The target is a DUF3284 domain-containing protein from Lactobacillaceae, and the sequence used may represent just one domain of it.

Target sequence: MRTDTLSYKYHYQAKKVDLFRVLIREQLTYFRRSDPTIKALEPGTKIQTHLQTKLNKLETENTMVVKQIVTDELFQLETTQQGGVIVQTFKFEQDRHGRERLVYSEQNTFDQSRSQMNFMVMGGLYKFFYNRGIKKRMQYLDNLALSA

The site centred on a helix near the target's C-terminus, rich in aromatic and basic side chains, and a neighbouring loop. The binder was a helical minibinder of 93 residues.

Starting sequence: DEELVKFLKLLGKAKKDDKKKILSSVRNELEKYESIRNNPFLRESMDEAFELFDKEANGEITLKQLVEEILKMAEDSGYKTKNLKKYVKEIGE

Predicted starting complex, target first:
């Protein structure tokens, strides 16, 4: 079993309380698209998701579970799939200069089905897209939190 | 950024039909990563880059223009650019 971690640190402009509220609201909206009976996110709240690509739907149903919610500090999701577990963490913290930042991280734990060779070839490409995609997501959330 | 440059070099050497196969295969693998994470901005980032890859494959832009645009995207996101800058110089004009 191997665990790979990627992270991205973002110094947000909004107030922490506002950014956390926006983050939770956006995640609740996503969960409700899968299960409209969900009224709030709590540790243990879960949905089923599907892995899909343009070439084919991959038939495996994935379970996404809220692992932790600590108001204004932490939001964590776990997705269980065949071949591994992915933990997504949003952590509000201060850097060494006392500046507020939001750290998004992914921890990928693989059984053995995900090829080490394929992961190495794709790792650099994924990291490139990861950095850009996460930056845009953080900017989007920050802008929403700044909006009246 | 060494692996990204390695990929770009592979595309630059490939014939048009081979580029299409490479791009389709790589995109499918990346979509597996995206599908799990529920991040539409990751999908957007992929779409932006693959549009450029397709334009180069179709002859609408040059390899140098492609790499220069990828370099801009990397700079915007804080992705390492040392090897990308070196590669742009190696291509020349």
């Amino acid at each position: 079993m191997r665990t790979d971690t990627l992270s991205y640190k973002y110094h947000y402009q909004a107030k922490k309380v506002d950014l956390f509220r926006v983050l939770i609201r956006e995640q609740l909206t996503y969960f409700r698209r899968s299960d409209p009976t969900i009224k709030a996110l709590e540790p243990g709240t879960k949905i089923q998701t599907h892995l899909q690509t343009k070439l084919n739907k991959l038939e495996t149903e994935n379970t996404m579970v809220v692992k932790q919610i600590v108001t204004d500090e932490l939001f964590q999701l776990e997705t269980t799939q065949q071949g591994g577990v992915i933990v997504q963490t949003f952590k509000f913290e201060q850097d060494r200069h006392g500046r507020e930042r939001l750290v998004y991280s992914e921890q990928n734990t693989f059984d053995q089905s995900r090829s080490q060779m394929n992961f190495m070839v794709m790792g650099g490409l994924y990291k490139f897209f990861y950095n850009r995609g996460i930056k845009k997501r953080m900017q989007y959330l920050d802008n929403l939190a700044l909006s009246a | 950024d060494e692996e990204l440059v390695k990929f770009l070099k592979l595309l630059g050497k490939a014939k048009k039909d081979d580029k299409k196969k490479i791009l389709s295969s790589v995109r499918n693998e990346l979509e597996k990563y995206e599908s799990i994470r529920n991040n539409p901005f990751l999908r957007e980032s992929m779409d932006e880059a693959f549009e450029l890859f397709d334009k180069e494959a179709n002859g609408e832009i040059t390899l140098k223009q492609l790499v220069e645009e990828i370099l801009k995207m990397a700079e915007d996101s804080g992705y390492k650019t040392k090897n990308l800058k070196k590669y742009v110089k190696e291509i020349g004009e």

Binding was never measured; all structures and outcomes here are computed predictions. Residues numbered above 93 are the target's, and lower numbers are the binder's unless marked otherwise.

In the starting design, the initial running best, Leu4, Ile70 and Met73 surrounded target Phe128, while Leu30, Leu42, Met46, Ala49 and Phe50 surrounded target Phe129. Glu48 formed salt bridges with target Arg132 and Lys136.

For the variant changing tyrosine 33 to isoleucine, serine 45 to alanine and tyrosine 79 to phenylalanine, predicted affinity improved. Each position kept its target partners: Tyr126 for Ile33, Arg132 for Ala45, and Lys127 and Phe128 for Phe79. Every substitution removed a hydroxyl, which may have suited these packing sites. All three were carried forward.

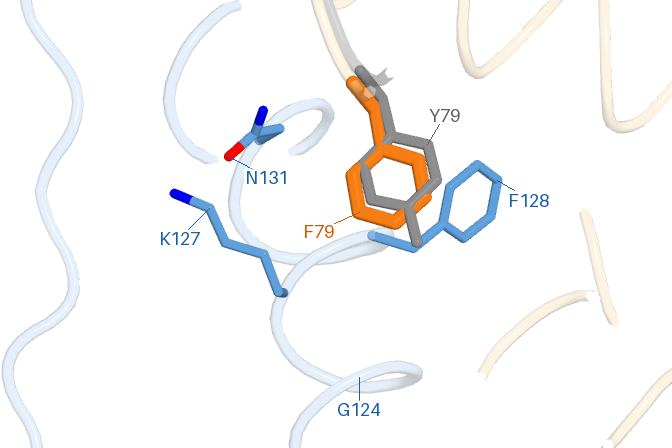
Tyrosine 79 (gray) to phenylalanine (orange), with target Lys127, Phe128 and Asn131 in blue. Only one of the repeated predictions is pictured each time, with dashes for its possible hydrogen bonds; a bond that most other predictions lack is treated as absent in the text.

With glutamate 31 to glutamine, aspartate 47 to glutamate and alanine 49 to isoleucine in place, the binder was predicted to underperform the running best. Glu31's hydrogen bond to the backbone of target Lys54 disappeared, as did Asp47's salt bridge to that lysine. Ile49 reached Phe128 in a shifted pose, apparently too little compensation.

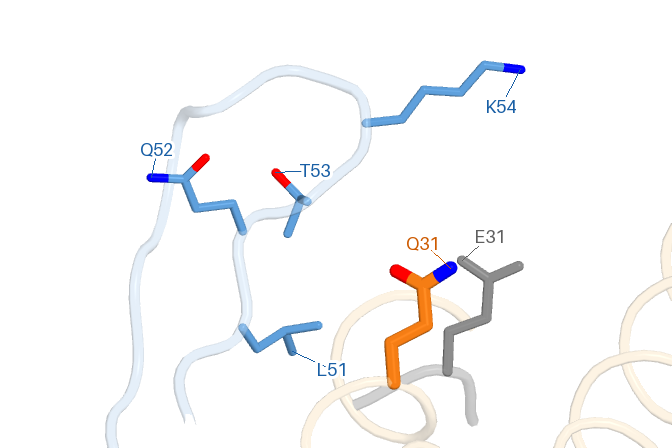
Glutamate 31 to glutamine, beside target Thr53 and Lys54.

With glutamate 3 to lysine, glutamate 44 to leucine and phenylalanine 79 to histidine introduced, modelled affinity fell. The binder moved, and Lys3 and His79 added contacts with target Met120 and Asn131, respectively. Glu44's salt bridge to Lys136 was lost, however, and removing acids beside a basic helix may have been costly.

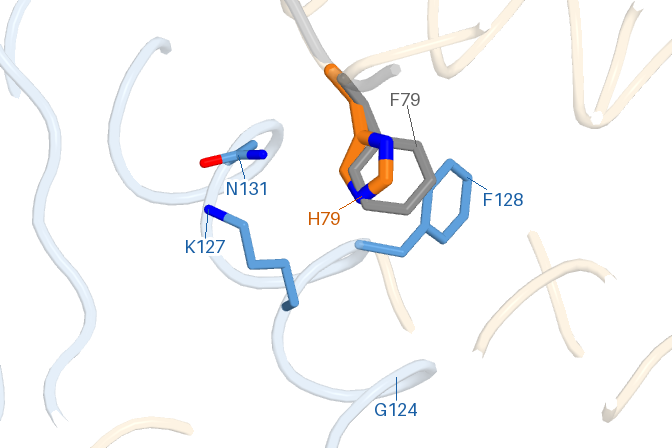
Phenylalanine 79 to histidine, near target Lys127, Phe128 and Asn131.

In the variant changing glutamate 31 to glutamine, isoleucine 33 to threonine and phenylalanine 41 to leucine, predicted recognition was far poorer than in the running best. Phe41 had rested against target Gly133, Lys136, Arg137 and Tyr140, a surface that leucine might cover less well. The binder could not be placed reliably, so its new contacts were unknown.

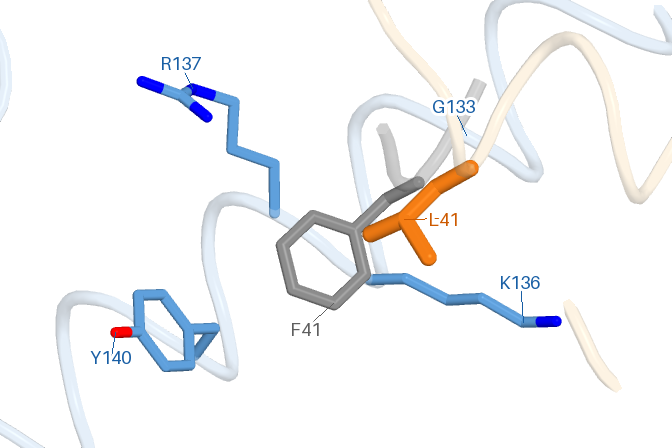
Phenylalanine 41 to leucine, with target Gly133, Lys136, Arg137 and Tyr140.

For asparagine 39 to threonine, phenylalanine 41 to methionine and alanine 74 to valine together, computed affinity declined sharply. Again no dependable binding arrangement emerged. Loss of the Phe41 ring was a shared suspect, although valine could also have crowded target Phe128, where Ala74 had sat.

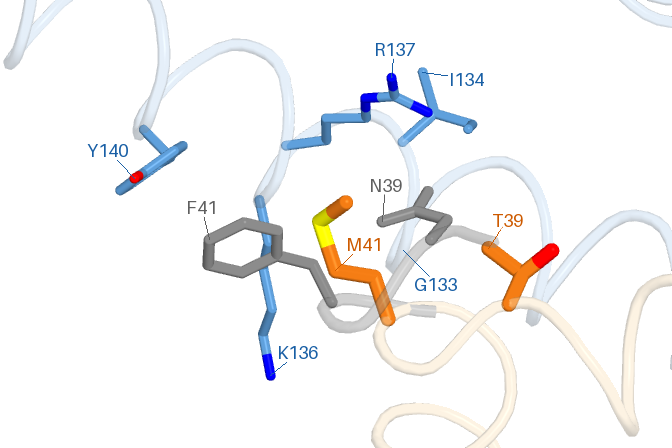
Phenylalanine 41 to methionine and asparagine 39 to threonine, near target Gly133, Ile134 and Arg137.

With glutamate 34 to proline, asparagine 38 to valine and leucine 42 to valine in place, the binder outperformed the running best in the prediction. The pose shifted, bringing binder helix 3 against the target's strands. Glu34 had lacked a stable partner, whereas Pro34 met target Ile86, Asn108 and Phe110. Position 38 exchanged target Tyr30 for target Thr79 and Ile86, Val42 added Tyr130 and Ile134, and Ser35 gained a hydrogen bond to Glu106. Compact nonpolar side chains probably eased this fit, and the set was kept.

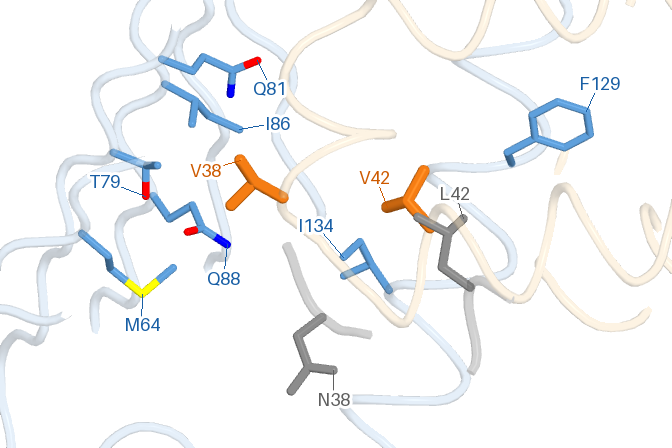
Leucine 42 to valine and asparagine 38 to valine, with target Thr79, Ile86, Phe129 and Ile134.

With serine 24 to threonine, serine 35 to threonine and valine 38 to alanine introduced, predicted affinity fell steeply. Thr35 lacked serine's hydrogen bonds to target Glu106 and Asn108, and Ala38 only grazed target Ile86, while position 24 stayed peripheral. Helix 3 seemed sensitive to small changes in shape.

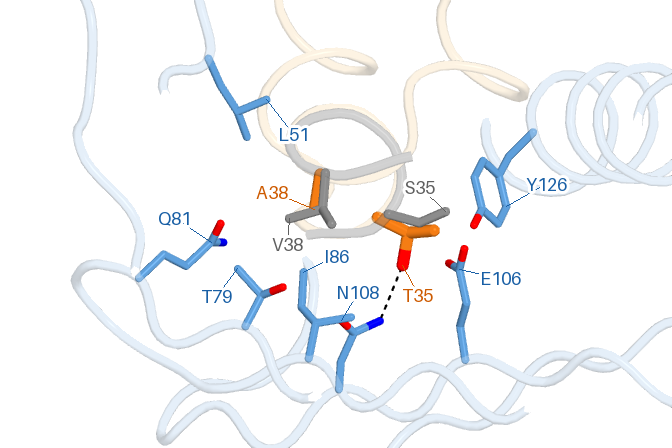
Serine 35 to threonine and valine 38 to alanine, near target Ile86, Glu106 and Asn108.

In the variant changing valine 26 to phenylalanine, glutamate 31 to serine and asparagine 39 to aspartate, modelled recognition was poorer than in the running best. Phe26 covered more of the target helix, and position 31 moved its hydrogen bond from target Thr53 to target Asn56. Asp39 gained a salt bridge to Arg137 but put negative charge beside Glu106, formerly a hydrogen-bond partner, probably causing repulsion.

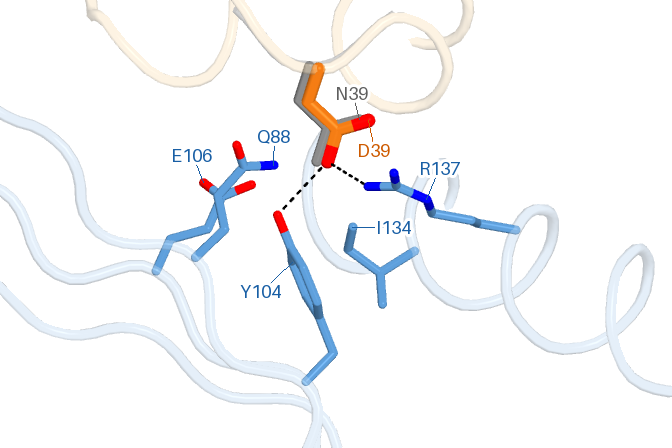
Asparagine 39 to aspartate, among target Tyr104, Glu106 and Arg137.

For the variant changing methionine 46 to isoleucine, aspartate 47 to leucine and serine 77 to glutamate, predicted affinity declined greatly. Glu77 formed salt bridges with target Arg132 and Lys135, and Ile46 and Leu47 reached target Leu55. These gains did not explain the result, but Leu30's separation from Leu125 and Phe129 suggested disturbed central packing.

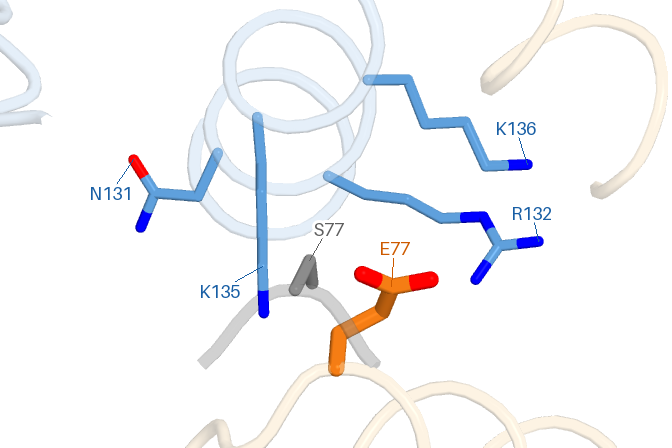
Serine 77 to glutamate, beside target Arg132 and Lys135.

With glutamate 29 to phenylalanine, isoleucine 33 to glutamine and alanine 49 to proline in place, the binder was predicted to roughly match the running best. Positions 29 and 33 kept target Met122 and Tyr126, respectively. Pro49 added Phe128 and Arg132, a gain perhaps offset by proline's tendency to strain a helix. The substitutions were not retained.

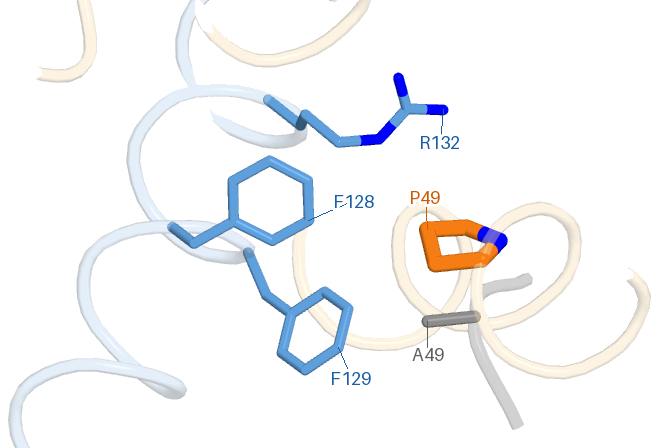
Alanine 49 to proline, with target Phe128, Phe129 and Arg132.

With glutamate 31 to valine, methionine 46 to proline and aspartate 47 to leucine introduced, computed affinity fell markedly. Valine could not supply Glu31's hydrogen bond to target Thr53. Pro46 still touched Phe129 but may have distorted binder helix 4, where Val42 lost contact with that ring.

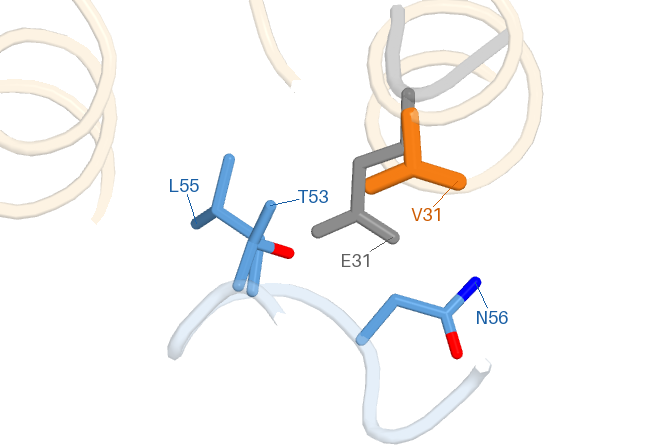
Glutamate 31 to valine, near target Thr53, Leu55 and Asn56.

In the variant changing asparagine 28 to glutamine, asparagine 39 to tyrosine and alanine 74 to arginine, predicted recognition was much poorer than in the running best. No trustworthy placement was obtained. Tyrosine may have been too bulky where Asn39 had hydrogen-bonded to target Tyr104 and Glu106, and arginine may have fitted badly near Phe128.

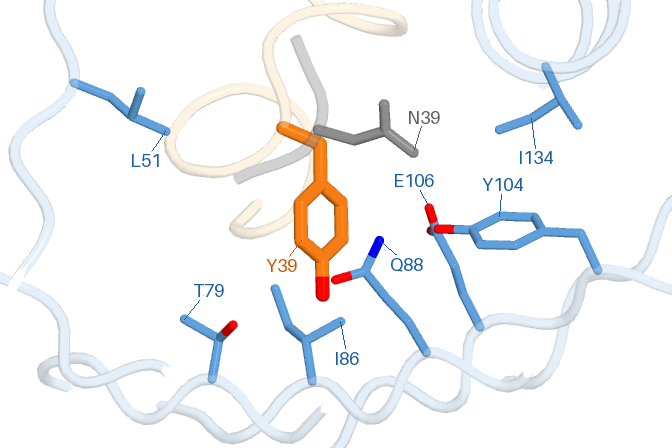
Asparagine 39 to tyrosine, with target Gln88, Tyr104 and Glu106.

For glutamate 31 to leucine, arginine 37 to methionine and glutamate 48 to lysine together, modelled affinity declined sharply. Leu31 lost the hydrogen bond to target Thr53, and position 37 moved from target Gln81 to target Leu51. The charge reversal at position 48 removed the salt bridges to Arg132 and Lys136, which would be expected to repel lysine.

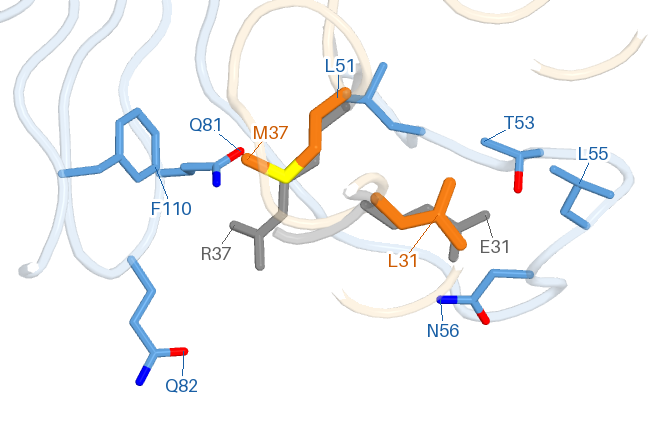
Glutamate 31 to leucine and arginine 37 to methionine, near target Leu51, Thr53 and Gln81.

With isoleucine 36 to methionine, valine 38 to isoleucine and valine 42 to leucine in place, the binder was predicted to trail the running best. Met36 settled against target Tyr126 and Phe129, but Ile38 left target Thr79 and Ile86 for target Leu51, and Leu42 traded Phe129 for Gly133. The larger side chains may have overfilled the spaces that valine occupied.

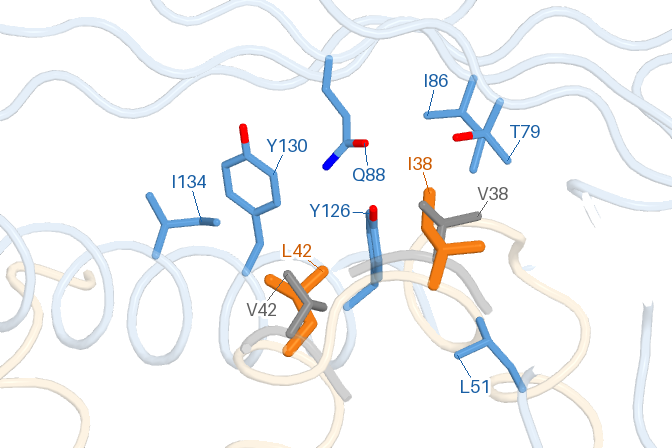
Valine 42 to leucine and valine 38 to isoleucine, with target Leu51, Ile86, Tyr130 and Ile134.

With leucine 30 to histidine, phenylalanine 50 to tryptophan and aspartate 76 to isoleucine introduced, expected affinity fell. His30 kept leucine's neighbours, but its polar ring was probably a poor match for target Met122, Leu125 and Phe129. Trp50 found no new partner, and Ile76 gave up a salt bridge to Arg132.

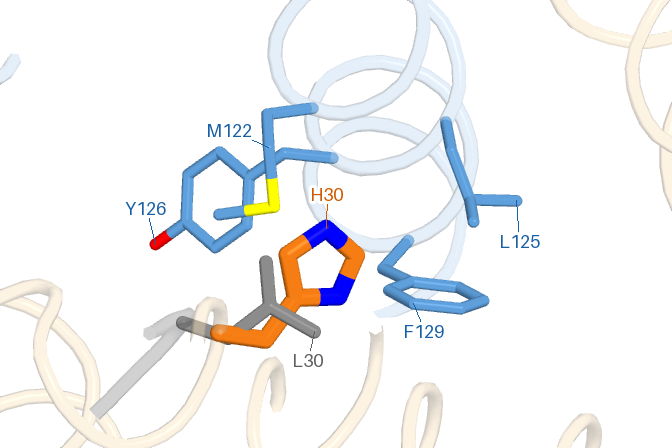
Leucine 30 to histidine, among target Met122, Leu125, Tyr126 and Phe129.

In the variant changing glutamate 3 to arginine, leucine 4 to isoleucine and glutamate 31 to aspartate, computed recognition was poorer than in the running best. Arg3 kept the same partners, and Ile4 added target Gly124 and Leu125. Asp31 preserved the charge but lost the hydrogen bond to target Thr53, perhaps because its reach was shorter.

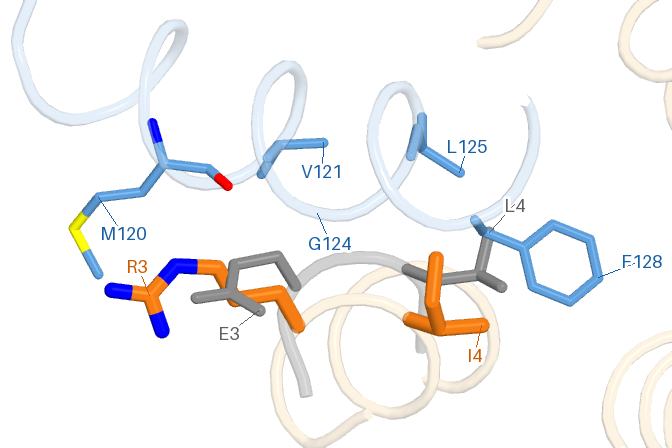
Glutamate 3 to arginine and leucine 4 to isoleucine, beside target Met120, Gly124 and Phe128.

For the variant changing lysine 6 to glutamate, lysine 19 to arginine and methionine 46 to tyrosine, predicted affinity improved. Tyr46 lay against target Phe129 as methionine had, now pairing two aromatic rings. Glu6 only brushed Met120, Arg19 had no lasting target contact, and Ile33 newly reached Asn108. Aromatic packing or a more negative charge may have helped, though the contacts did not settle which. This became the running best.

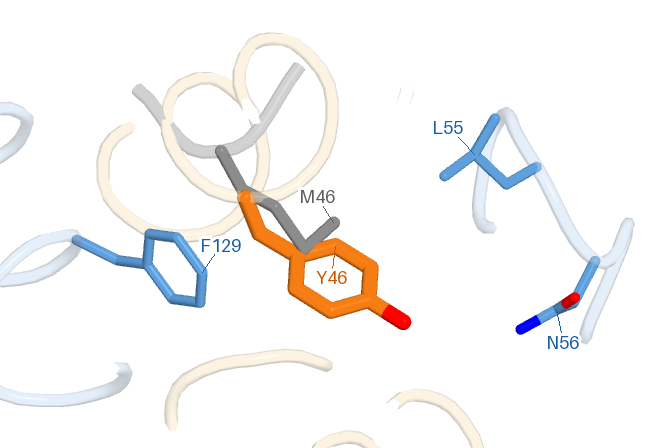
Methionine 46 to tyrosine, with target Leu55, Asn56 and Phe129.

With arginine 37 to asparagine, asparagine 39 to glutamine and valine 42 to leucine in place, the binder was predicted to fall far short of the running best. Asn37 lost arginine's hydrogen bond to the backbone of target Gln82. Gln39 touched target Gln88 instead of bonding to Tyr104 and Glu106, and Leu42 again lost Phe129. Side-chain length apparently mattered here even when the chemistry stayed similar.

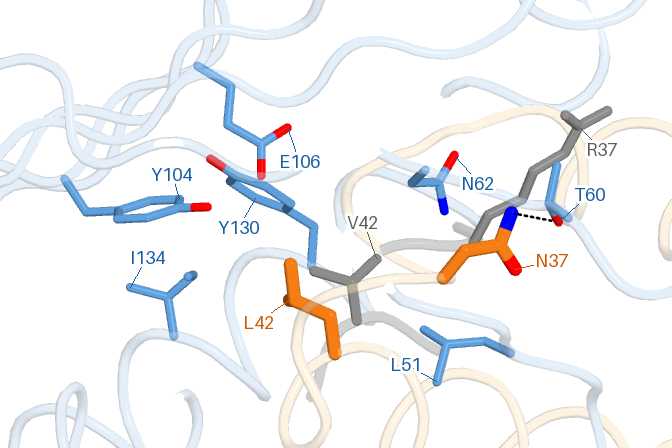
Valine 42 to leucine and arginine 37 to asparagine, near target Leu51, Tyr130 and Ile134.

The best design overall carried Glu6, Arg19, Ile33, Pro34, Val38, Val42, Ala45, Tyr46 and Phe79 as its substitutions. It was predicted to bind far better than the starting design, with a confidently modelled interface.

Final sequence: DEELVEFLKLLGKAKKDDRKKILSSVRNELEKIPSIRVNPFVREAYDEAFELFDKEANGEITLKQLVEEILKMAEDSGFKTKNLKKYVKEIGE

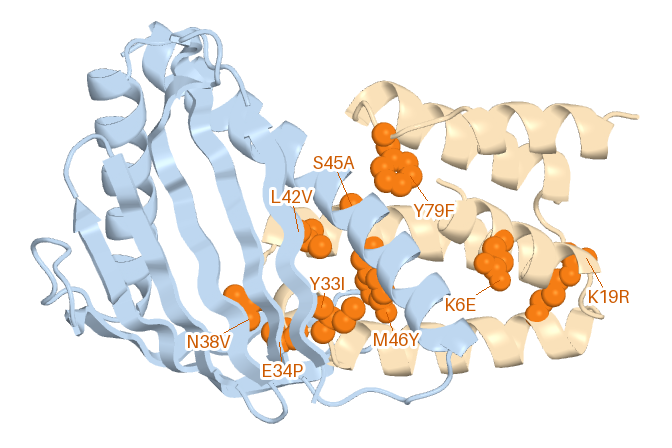
The final complex, with the target pale blue, the binder pale orange and side chains that differ from the start as orange spheres.

The predictions favoured a hydrophobic binder face along the target helix: Leu30, Val42, Tyr46 and Phe50 around Phe129, Leu4, Ile70, Met73 and Phe79 around Phe128, and the ring of Phe41 over Gly133 and Arg137. Against the target's strands they favoured compact Pro34 and Val38, with short polar Ser35 and Asn39 hydrogen-bonding around Glu106. An acid at position 48 complemented target Arg132 and Lys136. Glutamate also appeared preferable at position 31, since every variant replacing it fared worse, although it had no steady contact in the final complex.

Because substitutions always came in groups, these preferences remained inferences. On that basis, the predictions argued against resizing the valines at binder positions 38 and 42, replacing Ser35, Asn39 or Phe41, making position 30 polar, and placing like charges next to target Glu106 or the basic stretch of the target helix.